Scientist: The target is a bacterial biotin/lipoyl-binding protein, possibly a single domain of it: MAQEVRLPKLSPSMQEGIVVEWLVREGDTVEAGQPLVQIESDKAVLDVESPTGGRLVRVAQPKGSRVPVGEVLALIE

The starting design is an 87-residue minibinder: ELSKKELIKEIIELIEEIFDEYEKKGYKVVKDWEEGETEGFYEASNENEVAFISFYLNDGQVFFGKNPPSFLKEKIKRLKELVKKLQ

Modelled complex:
């Protein structure tokens, strides 16, 4: 069963973020707490960490994407 | 065995405790959560740093800003253990 990783709110006023860089690739095994992607919001670049362990089966938002809070970033199985 | 609803309530209570500790240390705390909701955002800040917890508990997801300060190490460890039970 695939788990969706969604863009979390990273600051009180955040409505969206920009994907700066993926730190893992499709096919990689990831652990809970492992940084997956760098997101730029407001004046900061912050890492979104994996909420769970598993295999990263899909990257839904490539580098440069403007992503609303709550939209799917990745799928982990 | 705790139900999902009971586990979510316990997780939120622990998040409240974590941010109470931040307030005791002089941080300014912002809470974006209403009682009864399963998702929210808490932030603690001072002159030097900002920390946050963003949570979507129906989805079993909790996100942390940076490594927690040492005075929260035990509570953060416990929070991660509880969140794993949602998954």
């Amino acid at each position: 069963m695939a788990q969706e990783v969604r863009l979390p709110k990273l600051s009180p006023s955040m409505q969206e973020g920009i994907v700066v860089e993926w730190l893992v690739r499709e096919g990689d095994t990831v652990e809970a707490g492992q940084p997956l992607v760098q997101i730029e919001s407001d004046k900061a670049v912050l890492d979104v960490e994996s909420p769970t362990g598993g295999r990263l089966v899909r990257v839904a938002q490539p580098k440069g994407s403007r992503v609303p809070v709550g939209e799917v970033l990745a799928l982990i199985e | 065995e705790l139900s999902k609803k009971e586990l979510i309530k316990e997780i939120i209570e622990l998040i409240e405790e974590i941010f109470d500790e931040y307030e005791k240390k002089g941080y300014k705390v912002v809470k974006d959560w209403e009682e009864g909701e399963t998702e929210g955002f808490y932030e603690a800040s001072n002159e030097n740093e900002v920390a946050f917890i963003s949570f979507y508990l129906n989805d079993g997801q909790v996100f942390f800003g940076k490594n927690p300060p040492s005075f929260l190490k035990e509570k953060i460890k416990r929070l991660k253990e509880l969140v794993k039970k949602l998954q």

What does the site offer?

Colleague: The target's strands present Gln3 through Arg6 and Leu46 through Glu49, while its loops add Pro8 through Pro12, Gly33, Pro51 and Thr52. Nonpolar and charged side chains are mixed there. All structures and binding outcomes here are computed, not measured. The starting design has no reliable predicted placement on the target. Each trial edits the best binder so far, the parent, and residues belong to the binder unless I assign them to the target.

Scientist: I need a binder at least as good as the parent. Does Phe41Tyr in strand 2, with Gly60Asp and Phe63Lys in strand 4, clear that bar?

Colleague: No, it is predicted to fall short. The edits add a hydroxyl and two charges, but neither design docks convincingly, so contacts cannot explain the decline.

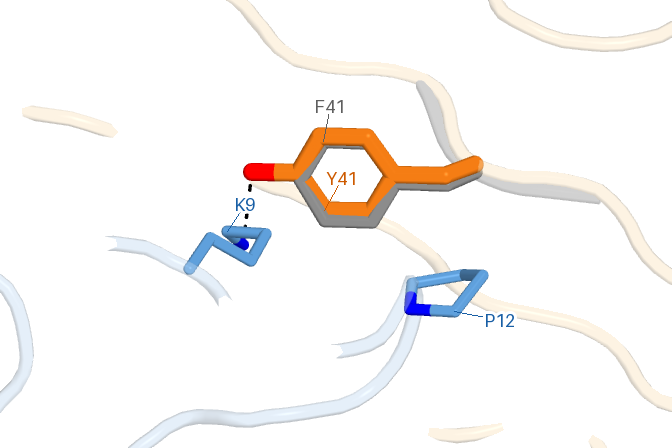
Phe41Tyr near target Lys9 and Pro12, with the old binder overlaid on the new pose, the old side chain gray, the new one orange and target residues blue. Throughout, dashed lines are the polar contacts of just the one model drawn; the text follows the consensus of the predictions, so the two can differ.

Scientist: Should Phe41Ile alone be avoided?

Colleague: In this parent, yes: predicted binding drops. Exchanging the ring for a branched aliphatic side chain leaves the placement unresolved.

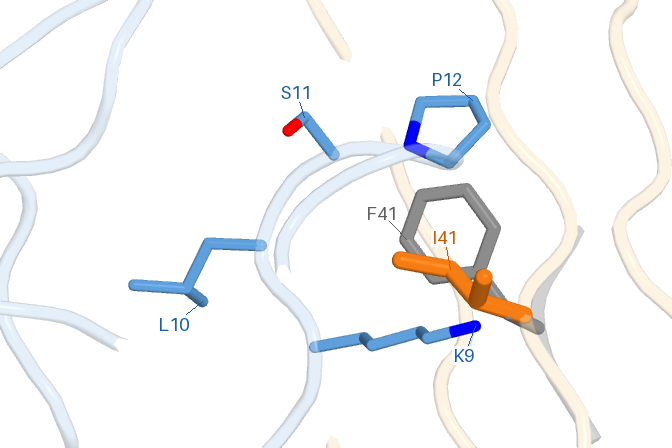
Phe41Ile beside target Lys9 through Pro12.

Scientist: What is the effect of Asp32Asn in strand 1 with Tyr56Trp in strand 3?

Colleague: Negative, as modelled. One edit removes a charge and the other enlarges an aromatic group, with no trustworthy interface to show which matters.

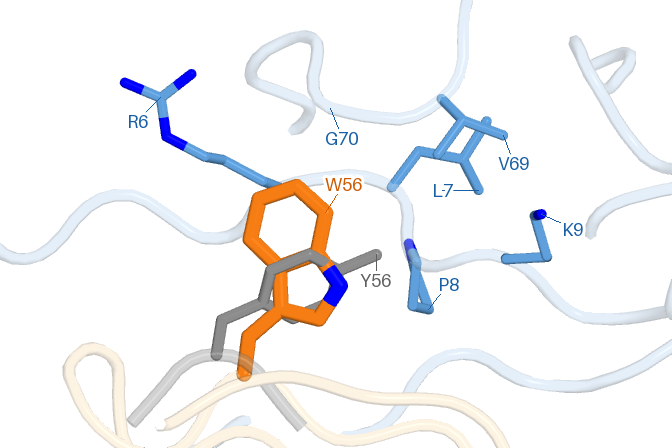
Tyr56Trp with target Arg6 through Lys9, Val69 and Gly70.

Scientist: Are Ser54Ile in strand 3 and Gln87Ser at the chain's end predicted to strengthen or weaken binding?

Colleague: To weaken it. Position 54 trades its hydroxyl for nonpolar bulk and position 87 gets shorter. How the binder sits remains uncertain.

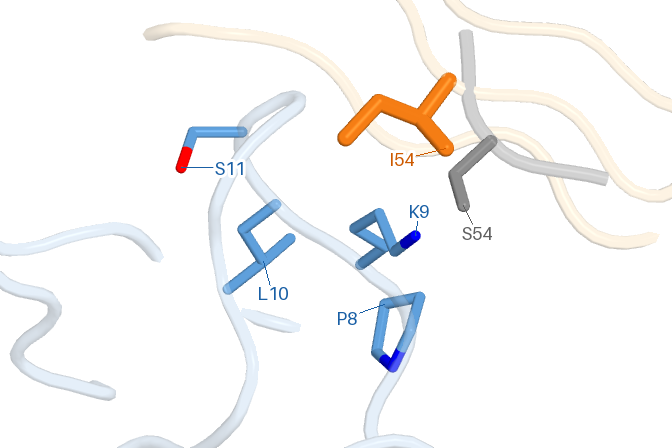
Ser54Ile near target Pro8 through Ser11.

Scientist: Does Asp32Leu, with Glu43Leu in strand 2, at least match the parent?

Colleague: No, its computed binding is weaker. Replacing these two acids with hydrophobic side chains does not produce a definite binding mode.

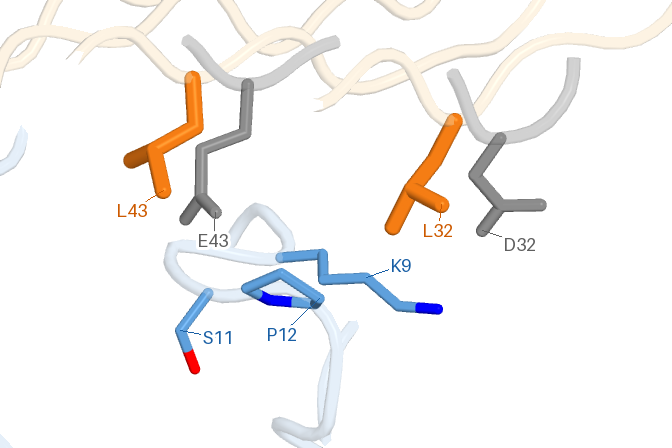
Asp32Leu and Glu43Leu with target Lys9, Ser11 and Pro12.

Scientist: Should I avoid Ser54Asn with Phe63Asn?

Colleague: Yes, binding is expected to drop. Both positions become polar amides, but the complex is too uncertain to suggest a cause. The starting design remains the parent.

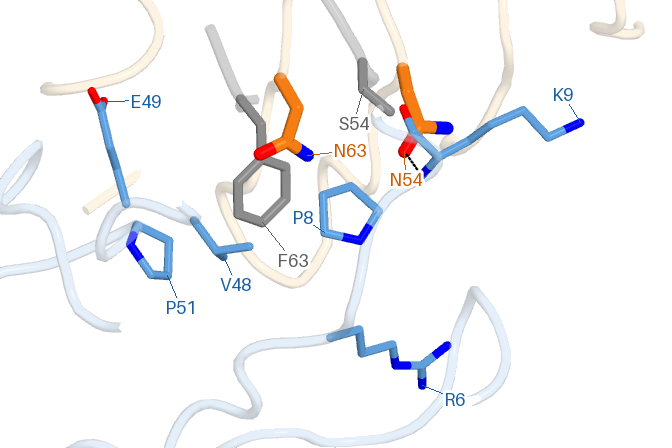
Ser54Asn and Phe63Asn among target Arg6, Pro8, Lys9, Val48, Glu49 and Pro51.

Scientist: What does Phe52Leu in strand 3 do for binding?

Colleague: Positive, by prediction, and it becomes the parent. The binder now has a credible placement, with Leu52 against target Leu10. Asp32 forms a salt bridge with target Lys9, Phe41 lies along that same loop, and Ser54, Tyr56 and Gln61 hydrogen-bond to the target backbone. The smaller hydrophobe may fit these surroundings more easily, though there are no dependable earlier contacts to compare.

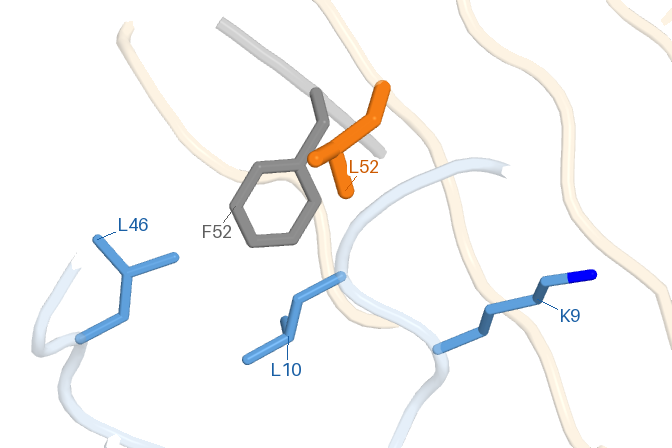
Phe52Leu with target Lys9, Leu10 and Leu46.

Scientist: Is Asp32Ser with Phe41Val predicted to strengthen or weaken binding?

Colleague: To weaken it greatly. Serine cannot keep the salt bridge to target Lys9, and valine offers less surface to the target loop from Lys9 to Pro12. The placement becomes uncertain again, and either edit could contribute.

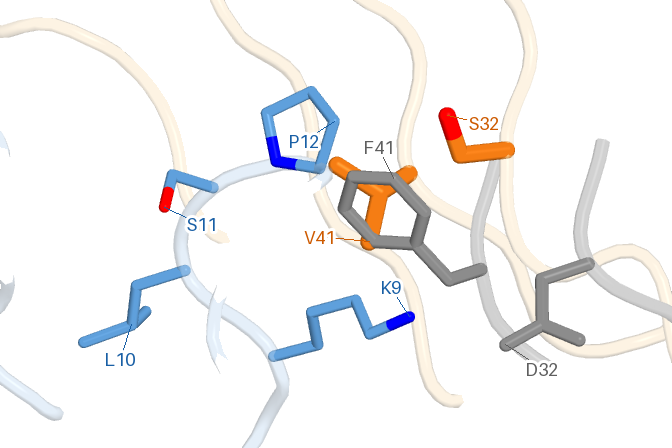
Asp32Ser and Phe41Val beside target Lys9 through Pro12.

Scientist: Is the Ser54Tyr and Tyr56Ile variant at least as good as the parent?

Colleague: No, it is predicted to fall far short. In the parent, Ser54 hydrogen-bonds to the backbone of target Lys9. Tyr56 bonds to the backbone of target Leu7 and rests against target Arg6, Pro8 and Gly70. The variant has no settled placement, perhaps because tyrosine crowds position 54 or because isoleucine has no hydroxyl to offer at 56.

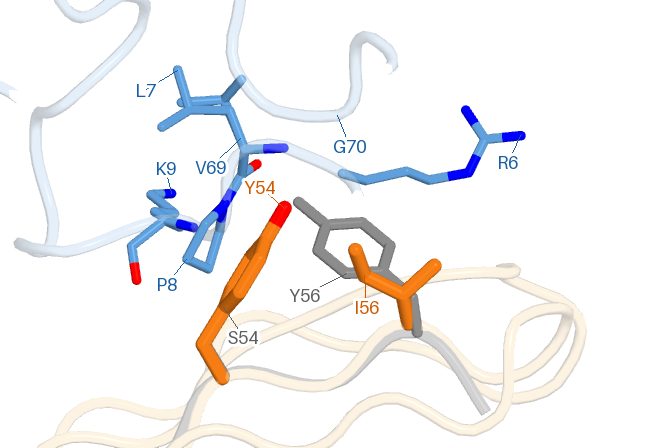
Ser54Tyr and Tyr56Ile overlaid on the parent's pose, with target Arg6 through Lys9, Val69 and Gly70.

Scientist: Should Gln61Asp with Phe63Ile, both in strand 4, be avoided?

Colleague: Yes, modelled binding drops sharply, and the docking becomes unreliable. Gln61 in the parent touches target Val5, Arg6 and Pro51 and hydrogen-bonds to that arginine's backbone, while Phe63 covers target Pro8 and Leu10. Aspartate is shorter and lacks the amide donor, and isoleucine lacks the broad ring, so both could loosen the fit.

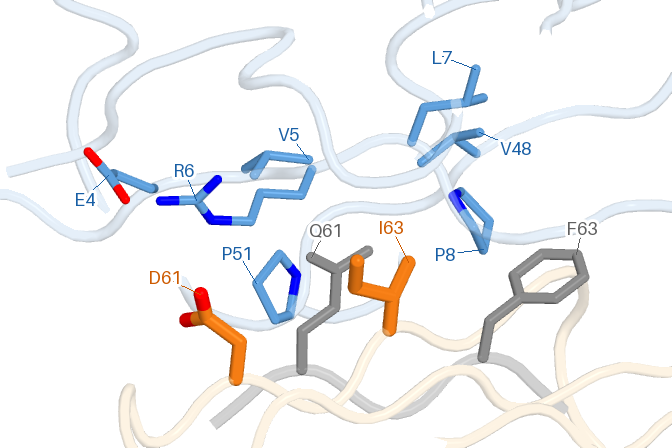
Gln61Asp and Phe63Ile with target Glu4 through Pro8, Val48 and Pro51.

Scientist: What is the effect of Phe41Val by itself?

Colleague: Negative, and strongly so in the prediction. Even with Asp32 retained, shrinking the side chain that covers target Lys9 through Pro12 is enough to unsettle the complex. This parent appears to depend on that ring.

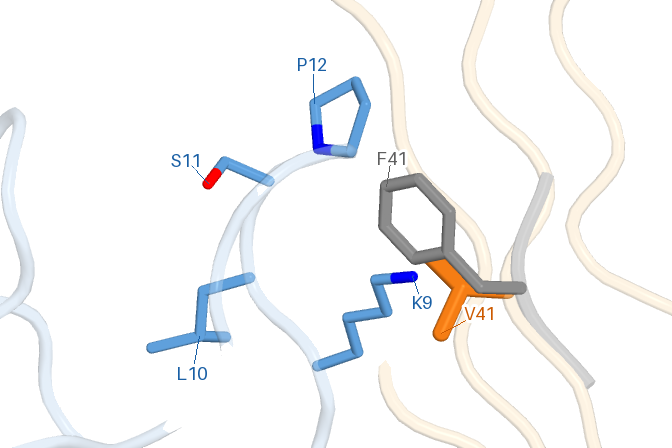
Phe41Val overlaid on the parent's pose, beside target Lys9 through Pro12.

Scientist: Are Phe41Asp and Phe63Asp together predicted to strengthen or weaken binding?

Colleague: To weaken it severely, leaving no clear binding mode. Between them, the parent's rings cover target Pro8, Leu10 and Pro12. Carboxylates are costly to strip of water and probably suit those nonpolar surfaces poorly.

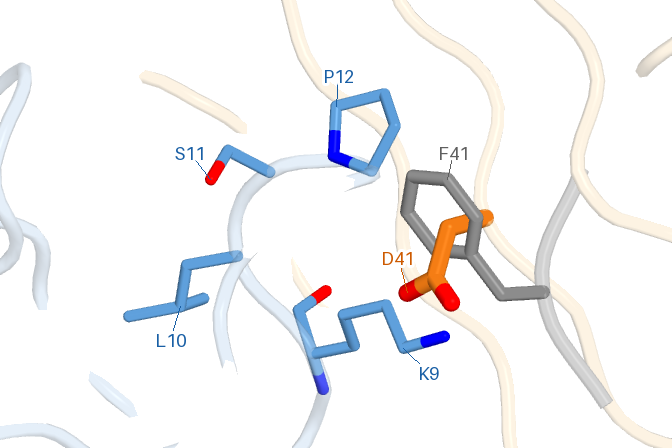
Phe41Asp near target Lys9 through Pro12.

Scientist: Does Glu43Phe, with Asp59Arg in a loop, clear the bar set by the parent?

Colleague: Yes, it is predicted to surpass it, and both edits carry forward. Where Glu43 touches target Pro12, Phe43 reaches target Ser11 too. Replacing Asp59 removes a possible repulsion from target Glu4, but also a backbone hydrogen bond to target Gln3 and a salt bridge to target Arg6, which now faces a like charge.

Elsewhere, Tyr56 leaves target Arg6 and Gly70 and moves its hydrogen bond from the backbone of target Leu7 to that of target Lys9. Gln61 gains a bond to the backbone of target Glu4, and Phe63 reaches target Pro51. These gains may outweigh the losses, but neither edit can be credited alone.

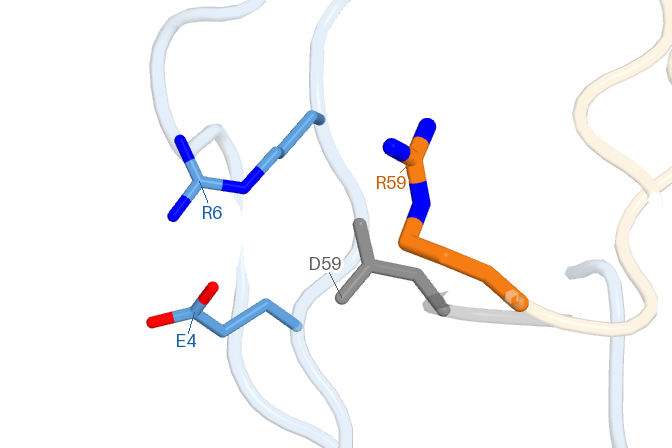
Asp59Arg with target Glu4 and Arg6.

Scientist: Should I avoid combining Asp32Ser, Phe43Gln and the loop edit Asn67Gly?

Colleague: On this parent, yes: predicted binding falls steeply and the placement is no longer dependable. The edits remove the acid paired with target Lys9 and the ring against target Ser11 and Pro12, which may loosen the hold on that loop. Asn67 has no consistent target contact to lose.

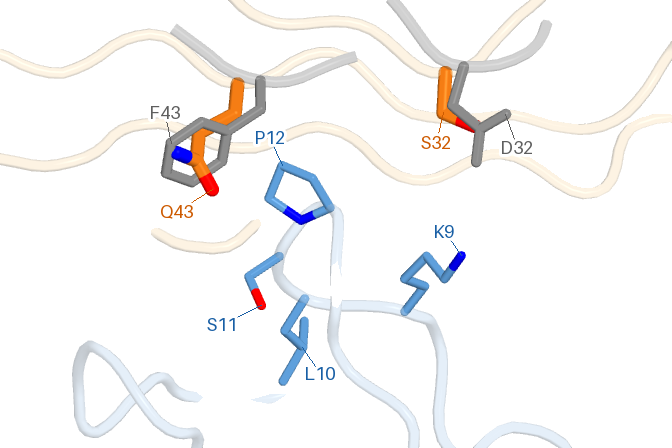
Asp32Ser and Phe43Gln beside target Lys9 through Pro12.

Scientist: What is the effect of Asp32Ser, Phe41Val and Leu52Phe together?

Colleague: Positive, as computed, making this the new parent. Ser32 gives up the salt bridge to target Lys9 and touches target Pro12. Val41 retains contact with target Lys9 through Pro12. The restored Phe52 extends beyond target Leu10 to target Leu46, and Phe43 now meets target Lys43.

Asp32Ser with Phe41Val fares very badly in the earlier trial, but positions 43, 52 and 59 all differ here. One inference is that rings at 43 and 52 make up for the smaller side chain at 41.

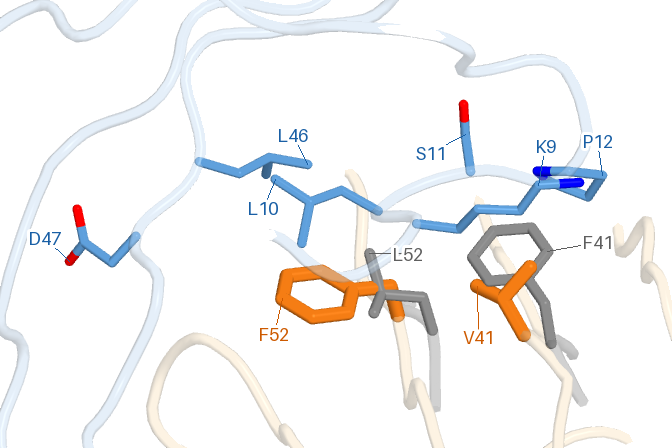
Phe41Val and Leu52Phe with target Lys9 through Pro12, Leu46 and Asp47.

Scientist: Is Phe63Lys predicted to strengthen or weaken binding?

Colleague: To weaken it greatly, with no convincing docking left. Phe63 in the parent sits among target Val5, Pro8, Val48 and Pro51. A flexible, charged lysine is probably a poor substitute on this nonpolar patch. The single edit agrees with the declines in every combination that replaces this ring.

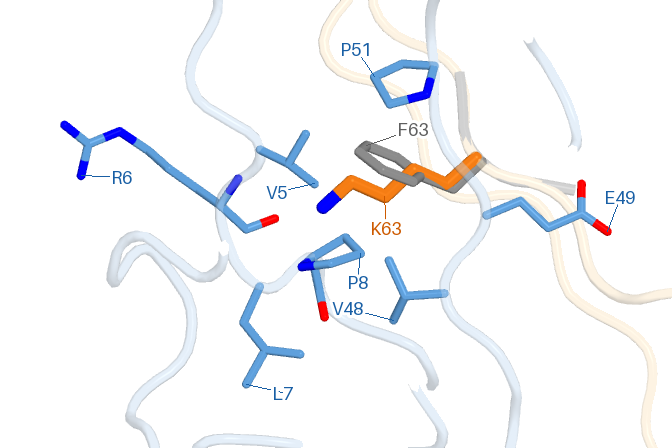
Phe63Lys overlaid on the parent's pose, with target Val5 through Pro8, Val48, Glu49 and Pro51.

Scientist: Does Phe43Gln with Asn67Gly at least equal the parent?

Colleague: Yes, it surpasses it by a wide predicted margin and becomes the parent. Position 43 exchanges ring contacts with target Ser11, Pro12 and Lys43 for a hydrogen bond to the backbone of target Leu10. Gly67 only grazes target Glu49, but that glutamate gains a backbone-to-backbone hydrogen bond with Phe64 in strand 4 and a salt bridge with Lys80 in helix 2. Phe52 also reaches target Val48.

Glutamine may anchor the target loop while glycine lets strand 4 settle closer, though their shares are not separated. The earlier variant carrying these edits differs from this one only in having Phe41 and Leu52, so the benefit seems to depend on one or both of those positions.

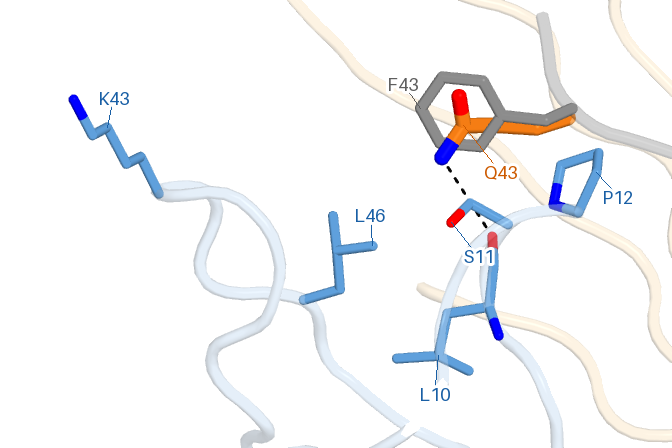
Phe43Gln with target Leu10, Ser11, Pro12, Lys43 and Leu46.

Scientist: Should the combination of Ser32Asp, Val41Phe and Gln43Glu be avoided?

Colleague: Yes, predicted binding drops a long way. Asp32 trades contact with target Pro12 for the salt bridge to target Lys9, and Phe41 touches the same loop residues as valine. Glu43 meets target Pro12 but lacks the bond to the backbone of target Leu10. Val50 in strand 3 loses target Leu46, Phe52 loses target Leu46 and Val48, and Arg59 presses against the like-charged target Arg6. Bulk at 41 may shift the binder off the nonpolar patch, although the edits are not separable.

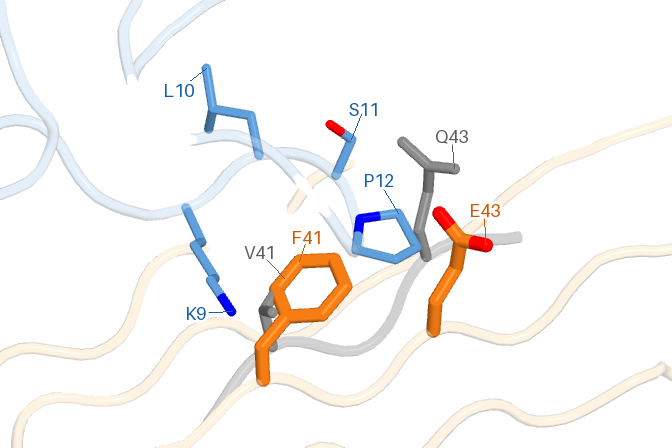
Val41Phe and Gln43Glu beside target Lys9 through Pro12.

Scientist: Which design is best overall?

Colleague: The one carrying Asp32Ser, Phe41Val, Glu43Gln, Asp59Arg and Asn67Gly relative to the start, with position 52 back at phenylalanine. It is predicted to bind far better than the starting design, through a confidently modelled interface: ELSKKELIKEIIELIEEIFDEYEKKGYKVVKSWEEGETEGVYQASNENEVAFISFYLNRGQVFFGKGPPSFLKEKIKRLKELVKKLQ

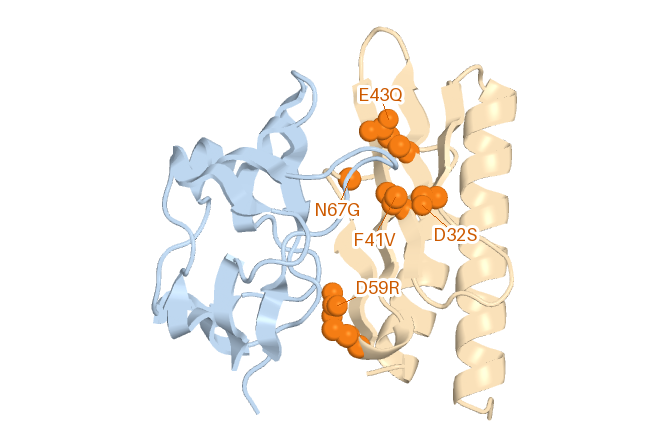
The whole final complex, with the target pale blue, the binder pale orange and side chains that differ from the start as orange spheres.

Scientist: What does this target want from a binder?

Colleague: The predictions favor nonpolar cover in two places: Phe63 over target Val5, Pro8 and Pro51, and Phe52 over target Leu10, Leu46 and Val48, helped by Val50. Alongside those rings, they favor compact side chains against the target loop around Pro12, namely Val30, Ser32 and Val41.

They also favor polar groups that reach the target backbone: the Gln43 amide to target Leu10, the Ser54 and Tyr56 hydroxyls to target Lys9, Gln61 to target Glu4 and Gln87 to target Pro51. The Phe64 backbone and the positive Lys80 both engage target Glu49.

The predictions argue against charge at 63 and, less directly because the edits come in groups, against acids at 41, 43 or 61, bulk at 54 and replacing Tyr56. A salt bridge to target Lys9 appears dispensable. Avoid choosing 41, 43 and 52 independently: valine at 41 is disfavored alongside Glu43 and Leu52, yet belongs to the best predicted interface alongside Gln43 and Phe52.